# Redesigning a nanobody against SorB

The starting design was a 121-residue nanobody modelled against SorB, the cytochrome subunit of a sulfite dehydrogenase from Pseudomonadota.

Target sequence: MKKYLVAAVSVFVFSTQAYAQEQGRELFLTGAKPIACAVCHTLADAGSAGAIGPDLDELKPGKEQILKVMKEGMGAMPSFAQTMSDEERDAVATYVSSVAGQ

Starting nanobody: QVQLVESGGGLVQAGGSLRLSCAASGFTGRVIDMAWYRQAPGKEREWVAAIIVRTGETRYADSVKGRFTISRDNAKNTVYLQMNSLKPEDTAVYYCNVVEQPSPPKIEEYWGQGTQVTVSA

Predicted starting complex, target first:
């Protein structure tokens, strides 16, 4: 009885985390607008090798830094404030910050 | 210190041309890209065009494609924006922008002072 309850809780927590990472990964690879992140950035977990922008595995950016840059833009990287929701930007930032340099 | 010096703005009639220049110096690391932004009165600053230093690739906002050309002089570390077929809606302060990676994990962004472009009807 207790073993099954513990297993159920563990599965639930793991499932919600996997869903959040999958949403961020999909946005990174293809869903982000006006341009997908993978076009410009290298991130080994995503399998992207874009060399236009910084290599994210080298940069190892924190979530707050990613959110700031996505909202404001920087150089050739456009602002995503008008083209992605707060939830979408949060999903990408969460994904990238959790996997960069892994 | 990094310095960006913009020039080439002015008053021009619709249909005319201007060429903006941005002389950049003082970098200690790898320059990633150079870009032009603009800000019209009462509007937020918008990205216009960028050039990737390593590859030479260029990108443009849809509103300027086919009319504006960004280029770079490798020898002088100068970026240009050739603006043709200018429209009144191109009226704005144009800013030079450079992104540098002095050393990982640092990324630094630099802005010029801005140069006014005014396109009369």
């Amino acid at each position: 009885m207790k073993k099954y309850l513990v297993a159920a809780v563990s599965v639930f927590v793991f499932s919600t985390q996997a869903y959040a990472q999958e949403q961020g990964r999909e946005l990174f690879l293809t869903g982000a607008k006006p341009i997908a992140c993978a076009v410009c950035h290298t991130l080994a977990d995503a399998g992207s090798a874009g060399a236009i922008g910084p290599d994210l595995d080298e940069l190892k950016p924190g979530k707050e830094q990613i959110l700031k840059v996505m909202k404001e833009g920087m150089g050739a990287m456009p602002s995503f404030a008008q083209t992605m929701s707060d939830e979408e930007r949060d999903a990408v930032a969460t994904y990238v910050s959790s996997v960069a340099g892994q | 210190q990094v310095q960006l010096v913009e020039s080439g703005g002015g008053l021009v009639q619709a249909g005319g041309s201007l060429r903006l220049s941005c002389a950049a110096s003082g970098f200690t690391g790898r320059v990633i890209d150079m870009a032009w932004y603009r800000q019209a009165p009462g509007k937020e600053r918008e990205w216009v065009a960028a050039i990737i230093v390593r590859t030479g690739e260029t990108r443009y906002a849809d509103s300027v494609k086919g009319r504006f050309t960004i280029s770079r002089d490798n020898a002088k570390n100068t970026v240009y924006l050739q603006m043709n077929s200018l429209k009144p809606e191109d009226t704005a302060v144009y800013y030079c922008n450079v992104v540098e990676q002095p050393s990982p994990p640092k990324i630094e962004e630099y802005w010029g002072q801005g140069t006014q472009v005014t396109v009369s009807a």

Residues are numbered sequentially along each chain, not by an antibody scheme. The structures and outcomes described here were all computed, and none was measured.

The nanobody sat against the target loop running through Met74, Gly75 and Ala76. Binder residues Asp33, Ala35 and Ala50 packed against the glycine and alanine, while Asp33, Tyr37 and Glu109 hydrogen-bonded to the loop's backbone. From CDR3, Val99, Pro105, Ile107 and Glu109 covered the target's Pro54, Leu59 and Met74. Each trial was compared with the baseline, the best design up to that point.

## Trial 1

With E109R, the complex was predicted to be less stable. In CDR3, Glu109 had packed against target Met74 and hydrogen-bonded to the Gly75 backbone. The variant could not be placed reliably, but a longer side chain of opposite charge may have been a poor fit there.

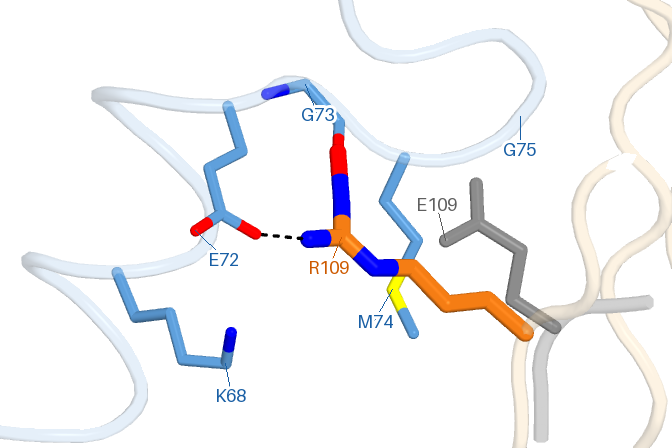
E109R with target Lys68, Met74 and Gly75, showing the old side chain in gray, the new one in orange and target residues in blue. Here and below, any dashes link polar atoms that lie close in one sampled model; some don't hold up in repeat predictions, and the text doesn't count them.

## Trial 2

Combining D33M and E109Y was predicted to harm binding, and the binding mode became uncertain. Methionine lacks the carboxylate of Asp33, the CDR1 residue that had bonded to the target's Ala76 backbone, while tyrosine added bulk beside target Met74. Either could have been responsible.

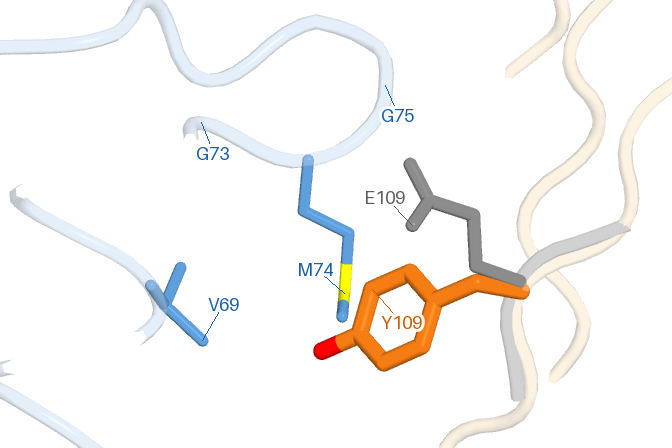
E109Y, laid onto the earlier design's pose, with target Met74 and Gly75.

## Trial 3

Once A50V was introduced, the modelled interaction weakened. Ala50 in CDR2 had rested against target Ala76, and the valine variant found no dependable placement. The contact probably left too little room for a branched side chain.

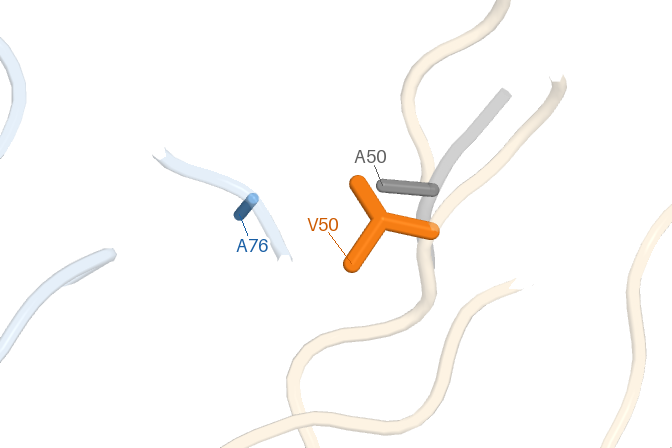
A50V with target Ala76.

## Trial 4

For the variant carrying A50V and Q101D, binding was expected to decrease, again without a clear pose. Gln101 in CDR3 had only grazed target Leu59. Since valine against target Ala76 had already been unfavorable alone, little could be learned about the aspartate.

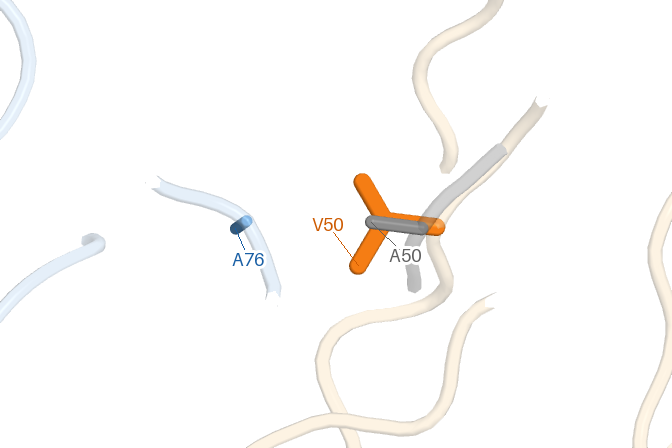
A50V with target Ala76.

## Trial 5

With I32W and D33M in place, the binder underperformed the baseline in prediction and had no convincing pose. In CDR1, Ile32 had packed on target Pro54, and Asp33 on Gly75 and Ala76. Crowding by tryptophan or loss of the aspartate's hydrogen bond could explain the result.

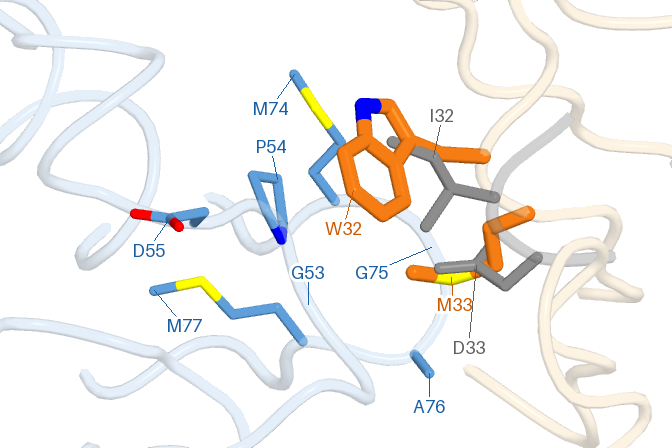
I32W and D33M with target Pro54, Gly75 and Ala76.

## Trial 6

Incorporating D33S and E109F reduced predicted affinity and left the placement unresolved. Both original acidic residues had bonded to the target backbone. Serine may have been too short to take over at Ala76, and phenylalanine's ring cannot form a conventional hydrogen bond to Gly75.

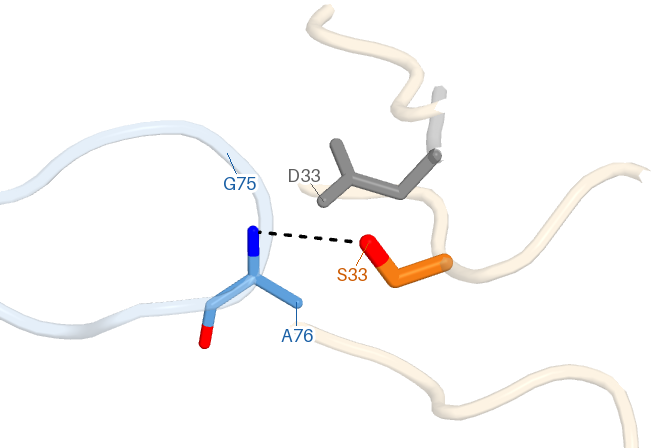
D33S with target Gly75 and Ala76.

## Trial 7

With E109D, the complex was predicted to be more stable, and this became the baseline. Asp109 still packed on target Met74 but gave up the bond to Gly75. Meanwhile, the binder's framework Tyr37 gained hydrogen bonds to the backbone of target Met74 and Met77. Shortening the side chain probably let the loop settle better against the framework.

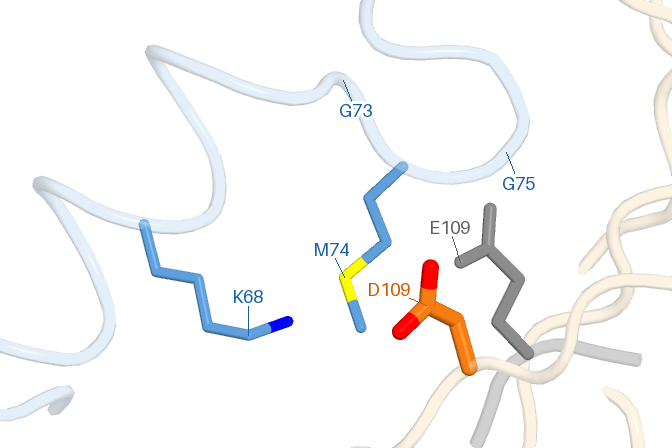
E109D with target Lys68, Met74 and Gly75.

## Trial 8

The pairing of P105E and D109L was about neutral for predicted binding and was not kept. Leu109 still packed on target Met74, but Glu105 only brushed Glu58 and Leu59, where proline had packed on Leu59. The pose shifted: binder Ile32 and Pro104 gained packing on target Pro54 and Glu58, respectively, while Tyr37 lost its new bonds and Asn97 lost its bond to target Gly75. Gains and losses may have cancelled, and a charge at 109 appeared not to be essential.

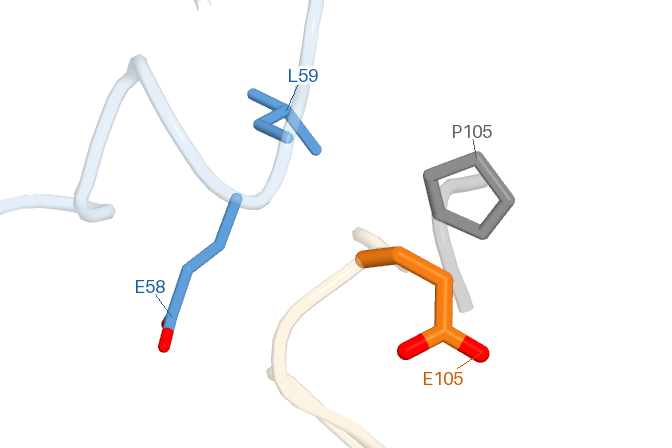
P105E with target Glu58 and Leu59.

## Trial 9

Once P105F and E108Y were introduced, the modelled interaction strengthened, and both were carried forward. Phe105 traded proline's packing on target Leu59 for glancing contact with Glu58 and Leu59. Tyr108, like the glutamate before it, hardly reached target Met74. Binder Pro104 gained packing on target Glu58, but so had it in the preceding trial. The contacts did not fully explain the gain, and neither change could be credited alone.

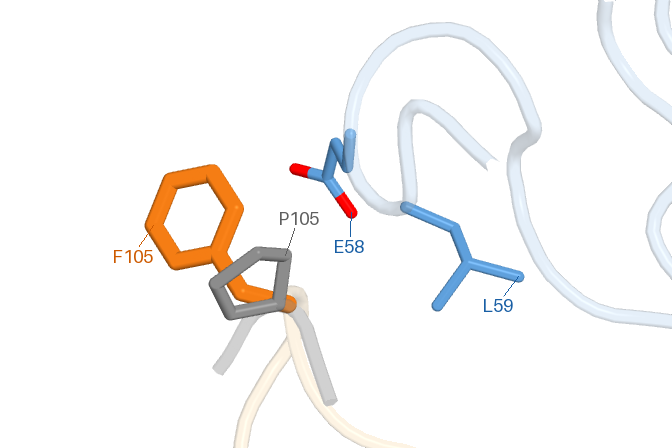
P105F with target Glu58 and Leu59.

## Trial 10

For the D33W and A50L variant, binding was expected to fall far below the baseline, and no reliable pose emerged. Both original residues had packed on target Ala76, with Asp33 also bonding to its backbone. Large hydrophobic replacements probably left the loop too little space.

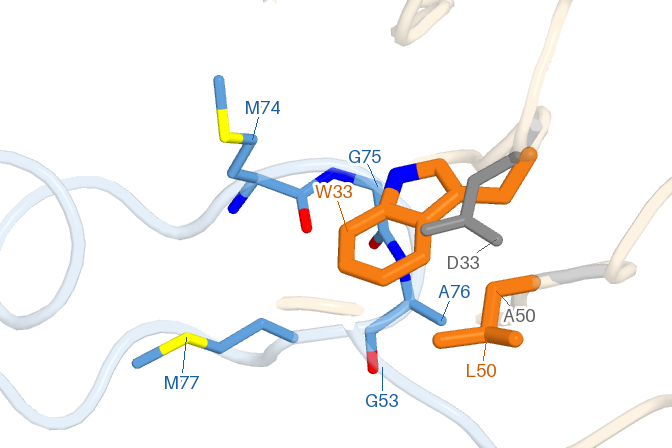
D33W and A50L, laid onto the earlier design's pose, with target Gly75 and Ala76.

## Trial 11

With A50Q and V99M in place, the binder was predicted to underperform the baseline by a wide margin, with its placement uncertain. Ala50 had met target Ala76, and Val99 in CDR3 had met Met74. Both replacements were longer. The result was consistent with tight space at 50, although Met99 may have contributed.

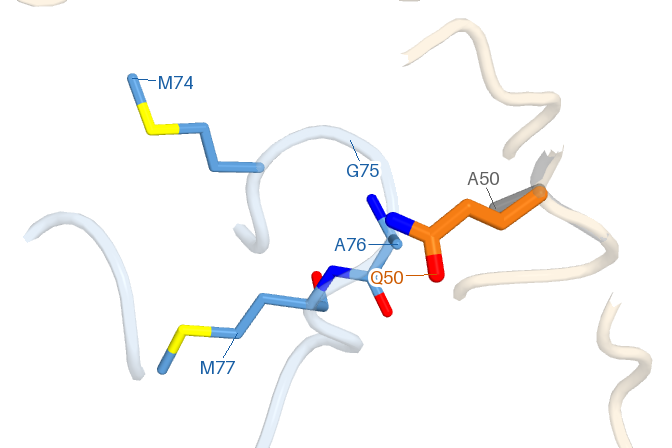
A50Q, laid onto the earlier design's pose, with target Met74, Gly75 and Ala76.

## Trial 12

Incorporating V99Q lowered predicted affinity. Glutamine still packed on target Met74, and binder Ile107 gained packing on target Pro54, but framework Trp47 lost its hydrogen bond to the target's Gly75 backbone. A longer, polar side chain probably suited the methionine less well than compact valine and disturbed the loop's seating.

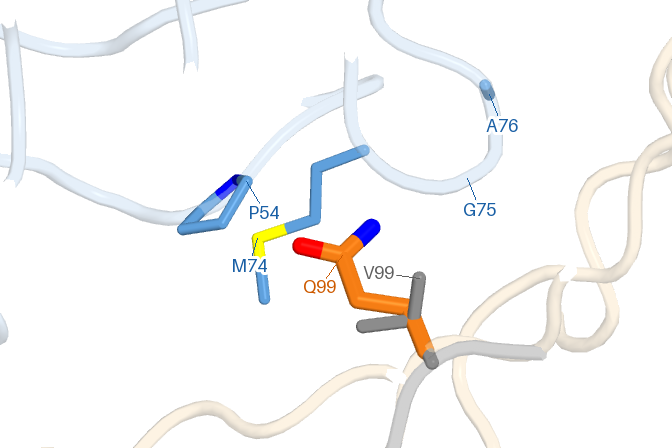
V99Q with target Pro54, Met74 and Gly75.

## Trial 13

With I107S and Y108P, the complex was predicted to be far less stable and could not be positioned with confidence. Ile107 had spanned target Leu59 and Met74, whereas Tyr108 was peripheral. Serine removed much of that hydrophobic surface, and proline may have distorted CDR3.

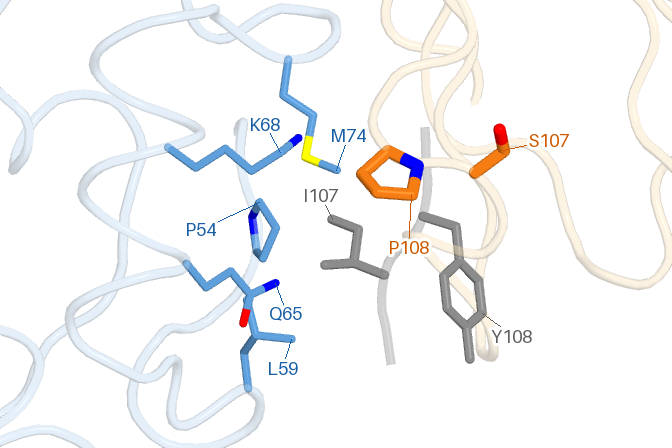
I107S and Y108P, laid onto the earlier design's pose, with target Pro54, Leu59 and Met74.

## Trial 14

Q101R made little difference to predicted binding and was not kept. Gln101 had skimmed target Pro54, whereas arginine packed on it and formed a salt bridge with target Glu58. The cost of desolvating and ordering a flexible, charged side chain may have offset these contacts.

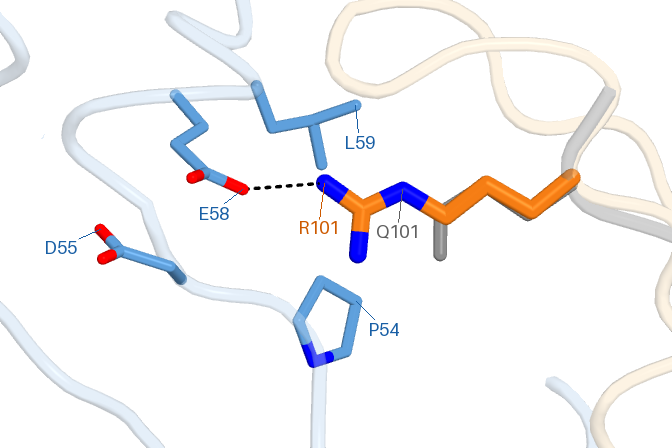
Q101R with target Pro54 and Glu58.

## Trial 15

Once R59L and F105W were introduced, the modelled interaction strengthened, giving a new baseline. In CDR2, Arg59 had lightly touched target Ile35, Val39 and Ile52, while its leucine replacement lightly touched Ala76. Trp105 remained at the fringe of target Glu58 and Leu59. Removing a charge near nonpolar residues may have helped, but these faint contacts did not establish which change mattered.

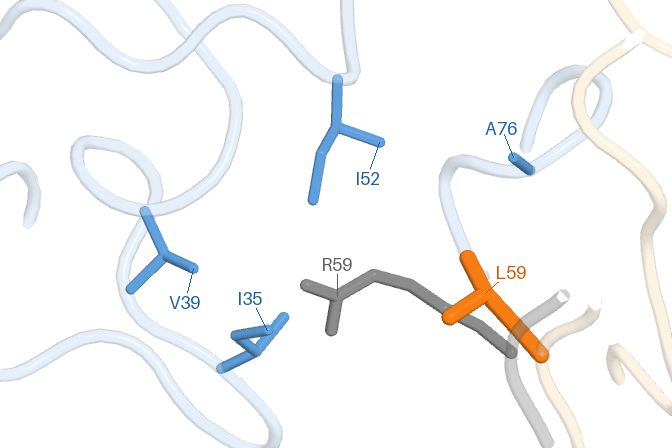
R59L with target Ile35, Val39, Ile52 and Ala76.

## Trial 16

For the A35P and R54S variant, binding was expected to drop sharply, so the baseline stood. Pro35 in CDR1 still packed on target Gly75, while Ser54 in CDR2 lost arginine's faint contact with target Ala51. Binder Tyr37 lost its packing on target Gly73 and its bonds to the Met74 and Met77 backbone. Proline may have distorted the strand leading to Tyr37, although it was not tested alone.

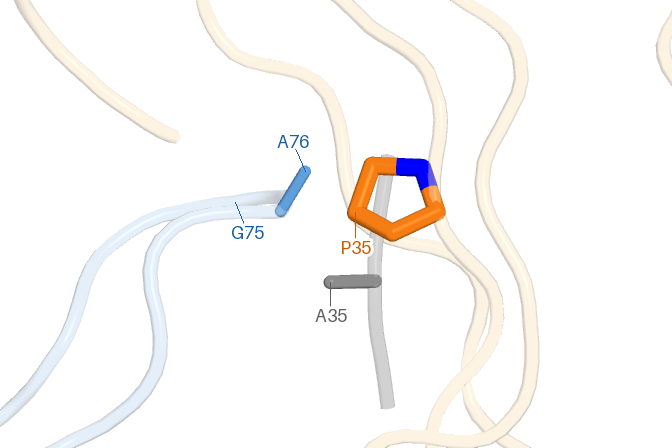
A35P with target Gly75 and Ala76.

## The final design

The best design came from trial 15 and carried R59L, P105W, E108Y and E109D relative to the start. It was predicted to bind far better than the starting nanobody, with moderate confidence in the modelled interface.

Final sequence: QVQLVESGGGLVQAGGSLRLSCAASGFTGRVIDMAWYRQAPGKEREWVAAIIVRTGETLYADSVKGRFTISRDNAKNTVYLQMNSLKPEDTAVYYCNVVEQPSPWKIYDYWGQGTQVTVSA

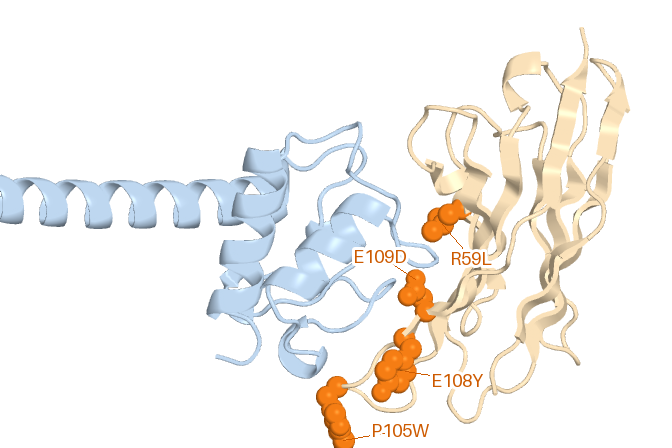
The final complex, with the target in pale blue, the binder in pale orange and side chains that differ from the start as orange spheres.

## What this target wants from a binder

The predictions favored a close fit around the target's Gly73 to Pro78 loop. Binder Asp33, Tyr37, Trp47 and Asn97 supplied hydrogen bonds to its backbone, and small alanines at 35 and 50 left room for it. Nonpolar Val99 and Ile107 covered target Met74, with Ile107 also reaching Pro54 and Leu59, while binder Pro104 rested on target Glu58.

At binder position 109, the models preferred aspartate to glutamate and disfavored arginine. Aromatics at 105 and 108 and leucine at 59 appeared in improved designs, although only as parts of paired changes. A salt bridge from position 101 brought no clear predicted benefit.

The predictions argued against enlarging Ala50 or putting glutamine at 99. On the weaker evidence of paired changes, they also argued against replacing Asp33, shrinking Ile107, or placing proline at 35 or 108.